Side-chain edits to a nanobody designed against a response regulator

The starting design was a 119-residue nanobody, modelled against a mostly helical patch on a two-component response regulator from Lactobacillaceae.

Target sequence: MARLDKAGQQNDWQITALTTATSIVVALNQADYDGLLWDVAASNLDTTLATVMLIRETFAHPIIAITTAPSEREQRKLYRAKADAVIDRTIAMSVFSALFDQRTWAYQNAPAPVTTPAPATPPATTYQLGAITVDPTNYTVTKNGQALNLTKKEFQLLVYLLEHQNQVLSREQLLNGVWGYDLLGTSRIVDIHISHLRDKLEDDPKQPQWLKTVRGFGYQLEN

Starting design: QVQLVESGGGLVQPGGSLRLSCAASGRGFSNYDMNWVRQPPGKGLEWVSGISLSGRVKTYADSVEGRFTIIRDNDKKMVYLQMTSLKTEDTAVYYCARTDLRYLRLDYEGQGTQVTVSS

All structures and changes in binding described here were computed, not measured. Residues are numbered sequentially along each chain, without an antibody scheme.

At the start, binder D33 hydrogen-bonded to target Y160, while binder S52, L53 and S54 gathered around target E163. Binder V57 lay against target Q156, V159 and Y160. The binder's W47, T59, D62 and L106 covered the target stretch from V178 to D182, where a helix runs into a loop, and its L101 and L104 met the helix at target Q173. Each design was made from, and compared with, the best one so far, called the incumbent.

The first design carried T59W, replacing a threonine that rested on target V178, W179 and G180. Under this edit, interaction with the target was predicted to be disfavoured. No reliable pose emerged, but the much larger tryptophan may have lacked room at the end of the helix.

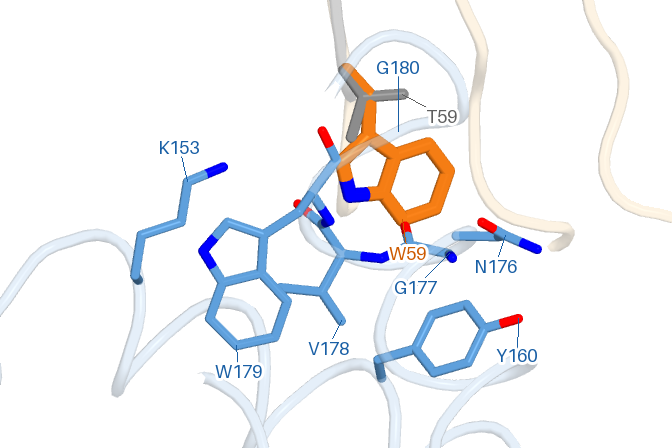
T59W near target V178, W179 and G180, with the old side chain in grey, the new one in orange and target residues in blue. Throughout, dashed lines are the polar contacts of just the one model drawn; a bond that most other predictions lack is treated as absent in the text.

The next design combined D33T, L53R and R56L. D33 had bonded to target Y160, L53 had touched target H164 and bonded through its backbone to target E163, and R56 had leaned on target P136. Predicted affinity sank below the incumbent's. The binder could not be placed with confidence, and this design alone could not show which edit was responsible.

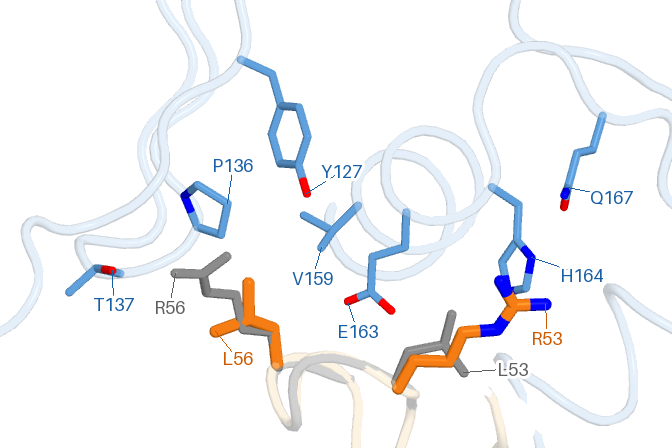
L53R and R56L near target P136, E163 and H164.

L106Y replaced a leucine that lay against target Y181. The edit made modelled binding weaker, and the pose became uncertain. Two aromatic rings can stack well, but tyrosine is longer, flatter and more polar than leucine, and perhaps could not settle into the same space.

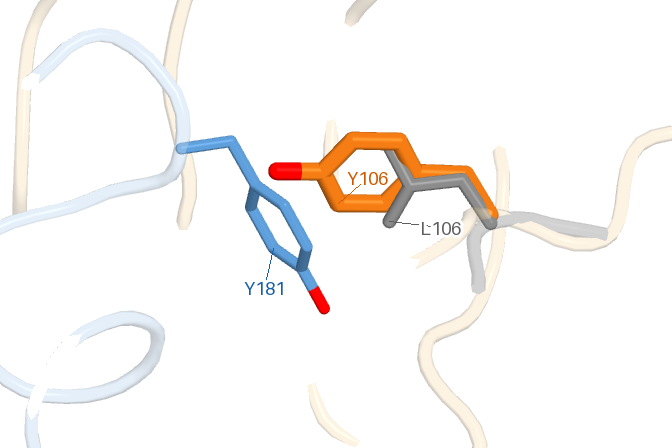
L106Y beside target Y181.

R56F changed the arginine resting on target P136. Interaction was predicted to be favoured, and this design became the incumbent. In a shifted pose, F56 kept its contact with target P136 and also reached target V159. Proline and valine offer nonpolar surfaces, which probably suited an aromatic ring better than a flexible, charged side chain.

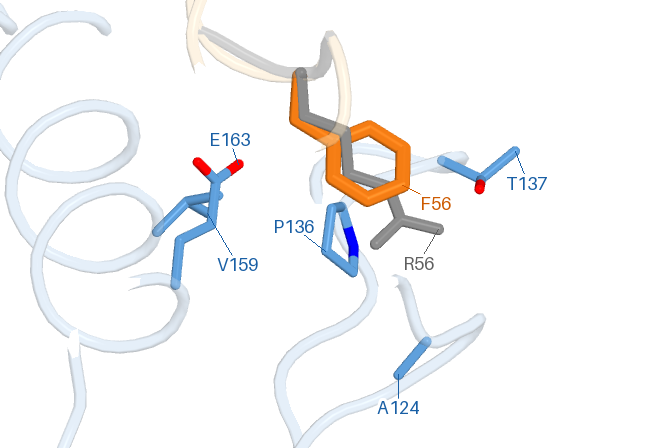
R56F with target P136, V159 and E163.

N31E, D33N and R102K came together. N31 had only grazed target A120, D33 had both touched and hydrogen-bonded to target Y160, and R102 had no regular partner. Computed affinity fell far below the incumbent's, with no dependable pose. Turning the carboxylate of D33 into a neutral amide may have weakened its bond, though the other edits could have contributed.

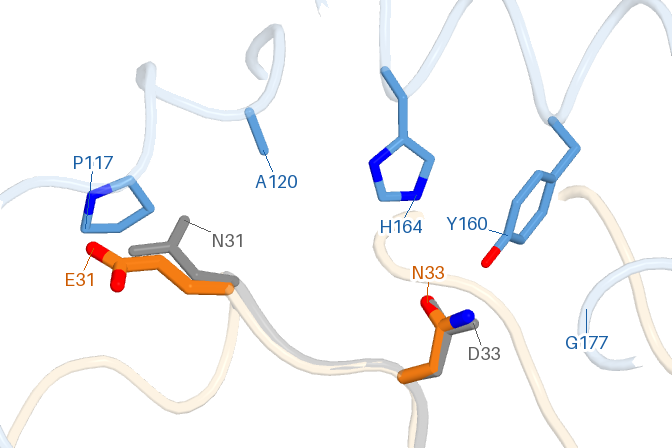
D33N and N31E with target A120, Y160 and H164.

D33T was then made alone, again removing the aspartate bonded to target Y160. It weakened predicted binding. There was no trustworthy pose to inspect, but a carboxylate is a good acceptor for a tyrosine hydroxyl, and the shorter, neutral threonine probably could not stand in for it.

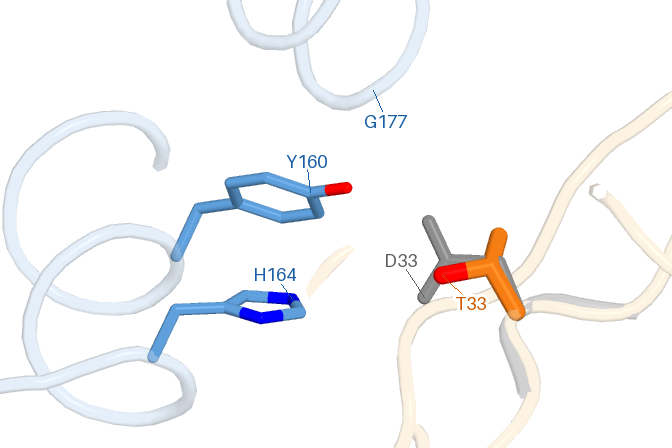
D33T near target Y160, H164 and G177.

Y103T and R105K altered two binder loop residues that had no lasting contact with the target. The prediction favoured interaction, and both edits joined R56F in the incumbent. Neither new residue held a contact either, but the pose shifted and binder L104, between them, gained a backbone hydrogen bond to target Y181. The pair may have acted indirectly through the shape of the loop, and neither could be credited alone.

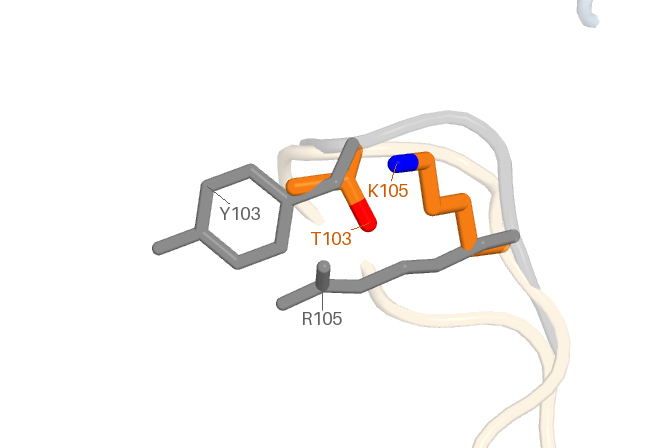
Y103T and R105K, with no target residue near enough to be drawn.

Another design carried G28A, N35Q and L101H. N35 had brushed target Y181, while G28 and, in this incumbent, L101 had no consistent contact. Predicted affinity stayed about level, so the incumbent was kept. A28 remained free, Q35 settled against target Y181 and H101 just reached target T58. The pose moved and binder D62 lost its backbone bond to target D182, so gains and losses may have cancelled.

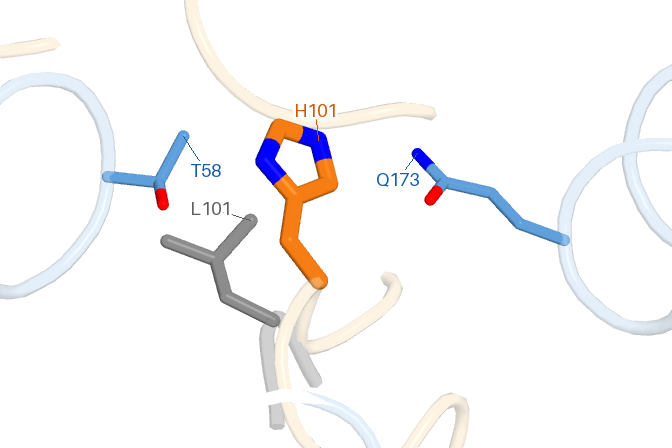
L101H with target T58 and Q173.

S52L and S54I replaced two serines. S52 had touched target Y160 and hydrogen-bonded to target E163, against which S54 also lay. The edits made computed binding far weaker and left the pose unresolved. Branched nonpolar side chains probably crowded this turn and gave the glutamate nothing to bond with.

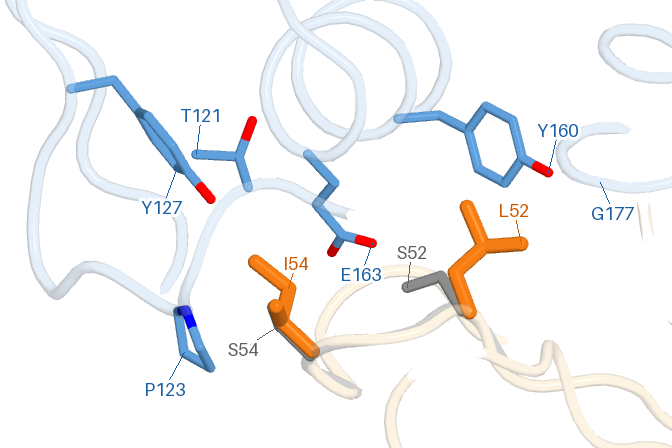
S52L and S54I near target Y160 and E163.

S54Y and G55R changed the serine lying on target E163 and a glycine that skimmed the same residue. Interaction was predicted to be strongly disfavoured, and no convincing pose was found. Both designs that enlarged S54 had fared badly, suggesting limited room, although neither isolated it. Losing glycine, which allows unusual backbone angles, may also have strained the turn.

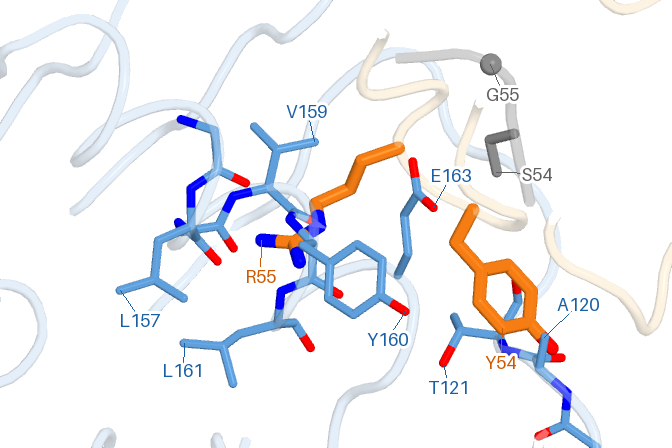
S54Y and G55R near target V159, Y160 and E163.

F56Y and R102P changed the ring on target P136 and V159 and an arginine with no settled partner. Modelled affinity remained close to the incumbent's, and neither edit was kept. Y56 preserved both contacts and added a hydrogen bond to the backbone of target P123, while P102 lightly met target Q173. As the pose shifted, binder L101 gained contact and a backbone bond with target Q173, and binder T99 lost a hydrogen bond to target Y181. The ring seemed to matter more than its added hydroxyl.

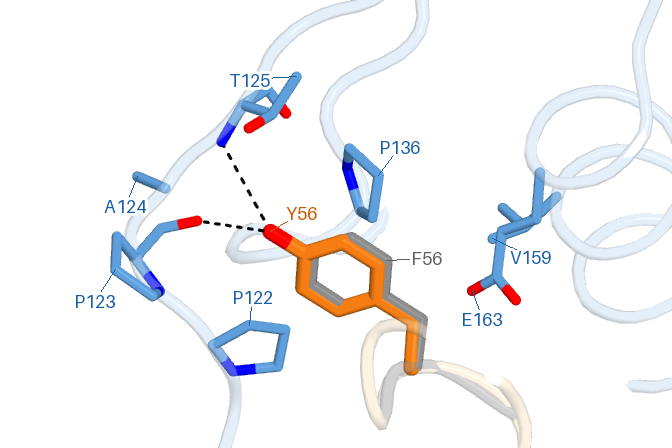
F56Y with target P123, P136 and V159.

L53R was paired with T103N. L53 had lain on target H164 with its backbone bonded to target E163, and T103 had no regular contact. The edits made little difference to predicted binding, and the incumbent stood. In an altered pose, R53 still touched target H164 and bonded to the backbone of target E163, while N103 stayed free. Position 53 apparently tolerated a long, positive side chain.

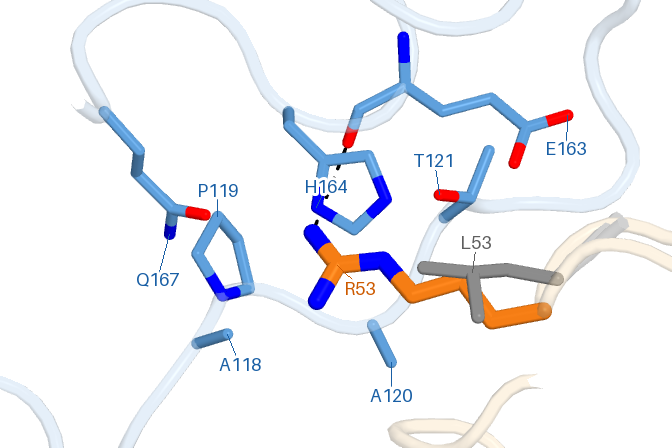
L53R with target E163, H164 and Q167.

L104D replaced a leucine that lay across target E172 and Q173 and bonded through its backbone to target Y181. Interaction was computed to be disfavoured. The pose shifted, with D104 keeping the backbone bond and the contact with target Q173 while adding hydrogen bonds to target N176 and Y181. However, its negative charge sat close to target E172. Repulsion, and the cost of stripping water from a carboxylate, probably outweighed the extra bonds.

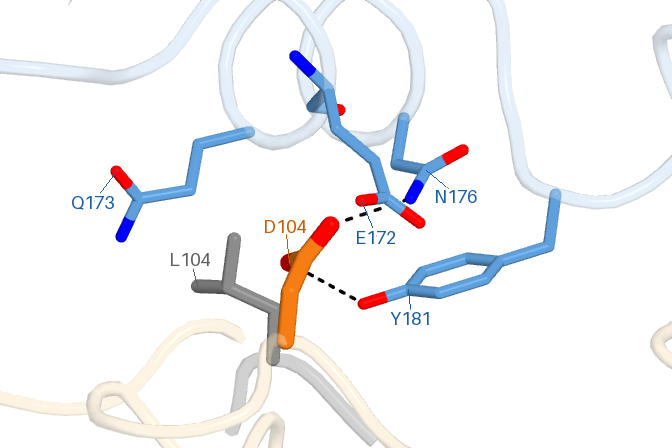
L104D among target E172, Q173, N176 and Y181.

D33E, T59Y and L106P were made together. D33 had bonded to target Y160, T59 had covered target V178 to G180, and L106 had rested on target Y181. Predicted affinity dropped far below the incumbent's, and the binder had no assured placement. Each position had already suffered from a different single edit, so the longer acid, the bulky ring and the rigid proline were all plausible causes.

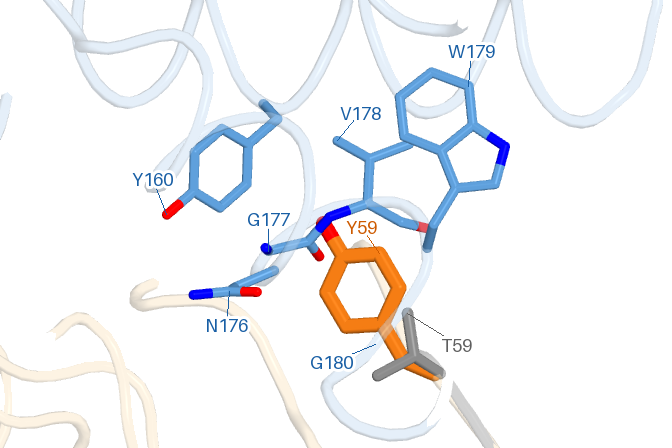
T59Y near target V178, W179 and G180.

R27L, D33S and L104Q changed an arginine with no stable contact, the aspartate on target Y160 and the leucine on target E172 and Q173. They made modelled binding weaker. L27 found no partner, S33 scarcely reached target Y160, and Q104 kept the leucine's contacts while adding a hydrogen bond to target N176. The pose shifted, so that binder L101 engaged target Q173 and binder T99 lost its bond to target Y181. Given the result for D33T, losing the aspartate's hydrogen bond was the likeliest cause.

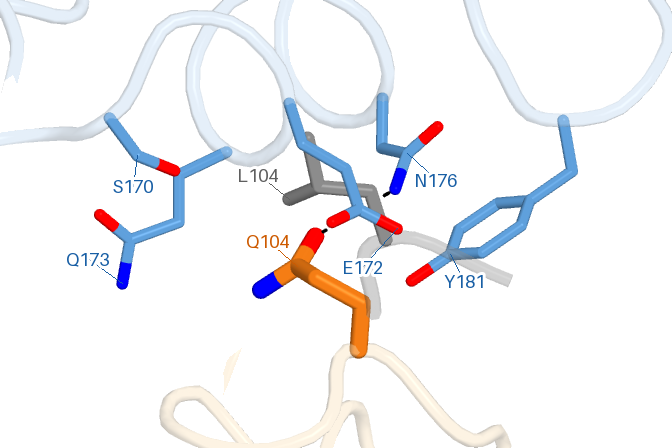
L104Q with target E172, Q173, N176 and Y181.

L53K, K58P and R102P followed. L53 had engaged target E163 and H164, binder K58 had grazed target Q156, and R102 had no persistent contact. Interaction was predicted to be favoured, and all three edits entered the incumbent. K53 lay along target E163 and H164 and bonded to the glutamate's backbone, while P58 and P102 only brushed target Q156 and Q173, respectively. The pose shifted, with binder L101 again engaging target Q173 and binder T99 losing its bond to target Y181. That exchange had also accompanied level and weaker results, so it did not explain the gain. Lysine near an acid may have helped, as may stiffening by proline, but no edit was isolated.

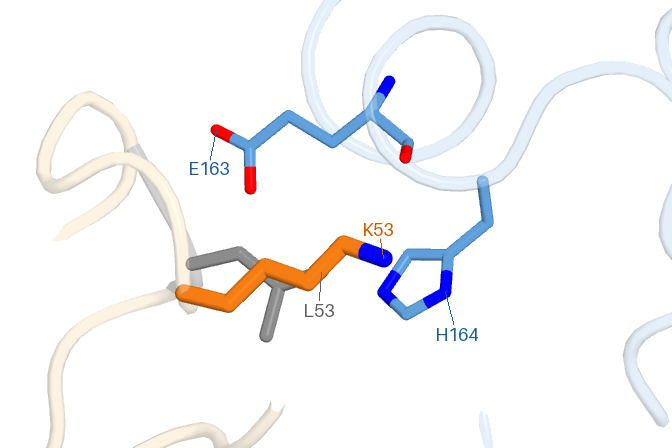
L53K beside target E163 and H164.

P58R and L101R replaced the proline at the edge of target Q156 and the leucine that touched target Q173 and bonded to it through the backbone. Computed affinity sank below the incumbent's. In the shifted pose, R58 only skimmed target Q156, and R101 made glancing contact with target Q167 and Q173. Binder F56 gained contact with target E163, but this probably could not offset the looser hold on target Q173 or the loss of the proline.

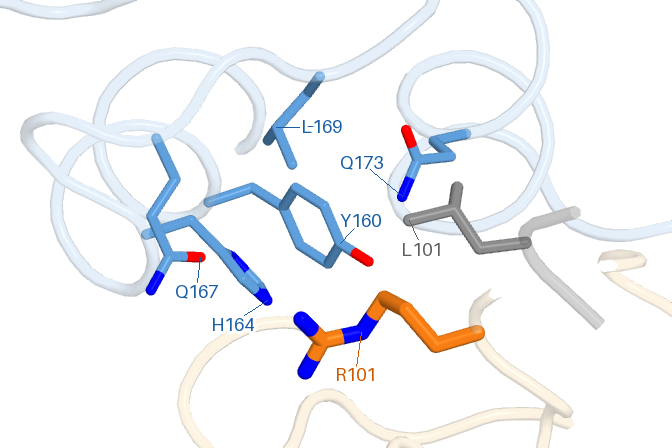
L101R with target Q167, L169 and Q173.

The best design overall therefore carried L53K, R56F, K58P, R102P, Y103T and R105K. It was predicted to bind far better than the start, and its interface was modelled with confidence.

Final design: QVQLVESGGGLVQPGGSLRLSCAASGRGFSNYDMNWVRQPPGKGLEWVSGISKSGFVPTYADSVEGRFTIIRDNDKKMVYLQMTSLKTEDTAVYYCARTDLPTLKLDYEGQGTQVTVSS

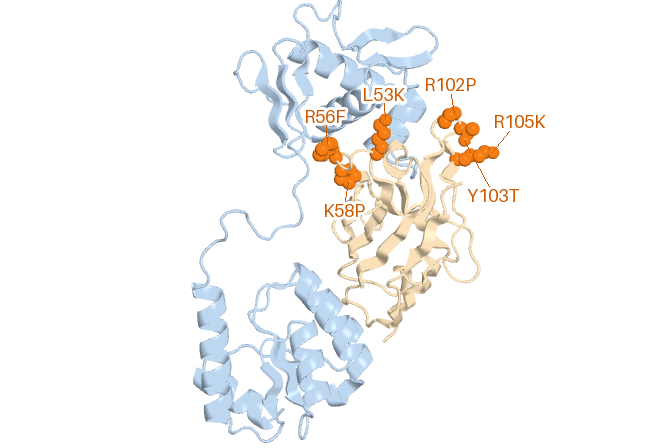
The whole final complex, with the target in pale blue, the binder in pale orange and the side chains that differ from the start as orange spheres.

Against this target, the predictions favour a binder that meets target Y160 and E163 with compact polar side chains: aspartate at 33 and serines at 52 and 54, followed by glycine at 55. They favour an aromatic ring at binder 56 over target P136 and V159, with binder V57 alongside. Binder 53 accepts a long, positive side chain near target E163 and H164, and lysine there did best in company with prolines at 58 and 102. Binder W47, T59, D62 and L106 cover target V178 to D182, while leucines at binder 101 and 104 hold the helix around target Q173, with the binder's T103 and K105 apparently helping indirectly as a pair.

The predictions argue against replacing binder D33, crowding the turn from 52 to 55, putting large rings at 59 or 106, or placing an acid at 104 beside target E172. Added hydrogen bonds did not reliably improve a design, and side chains whose size and charge suit their surroundings appear to matter more.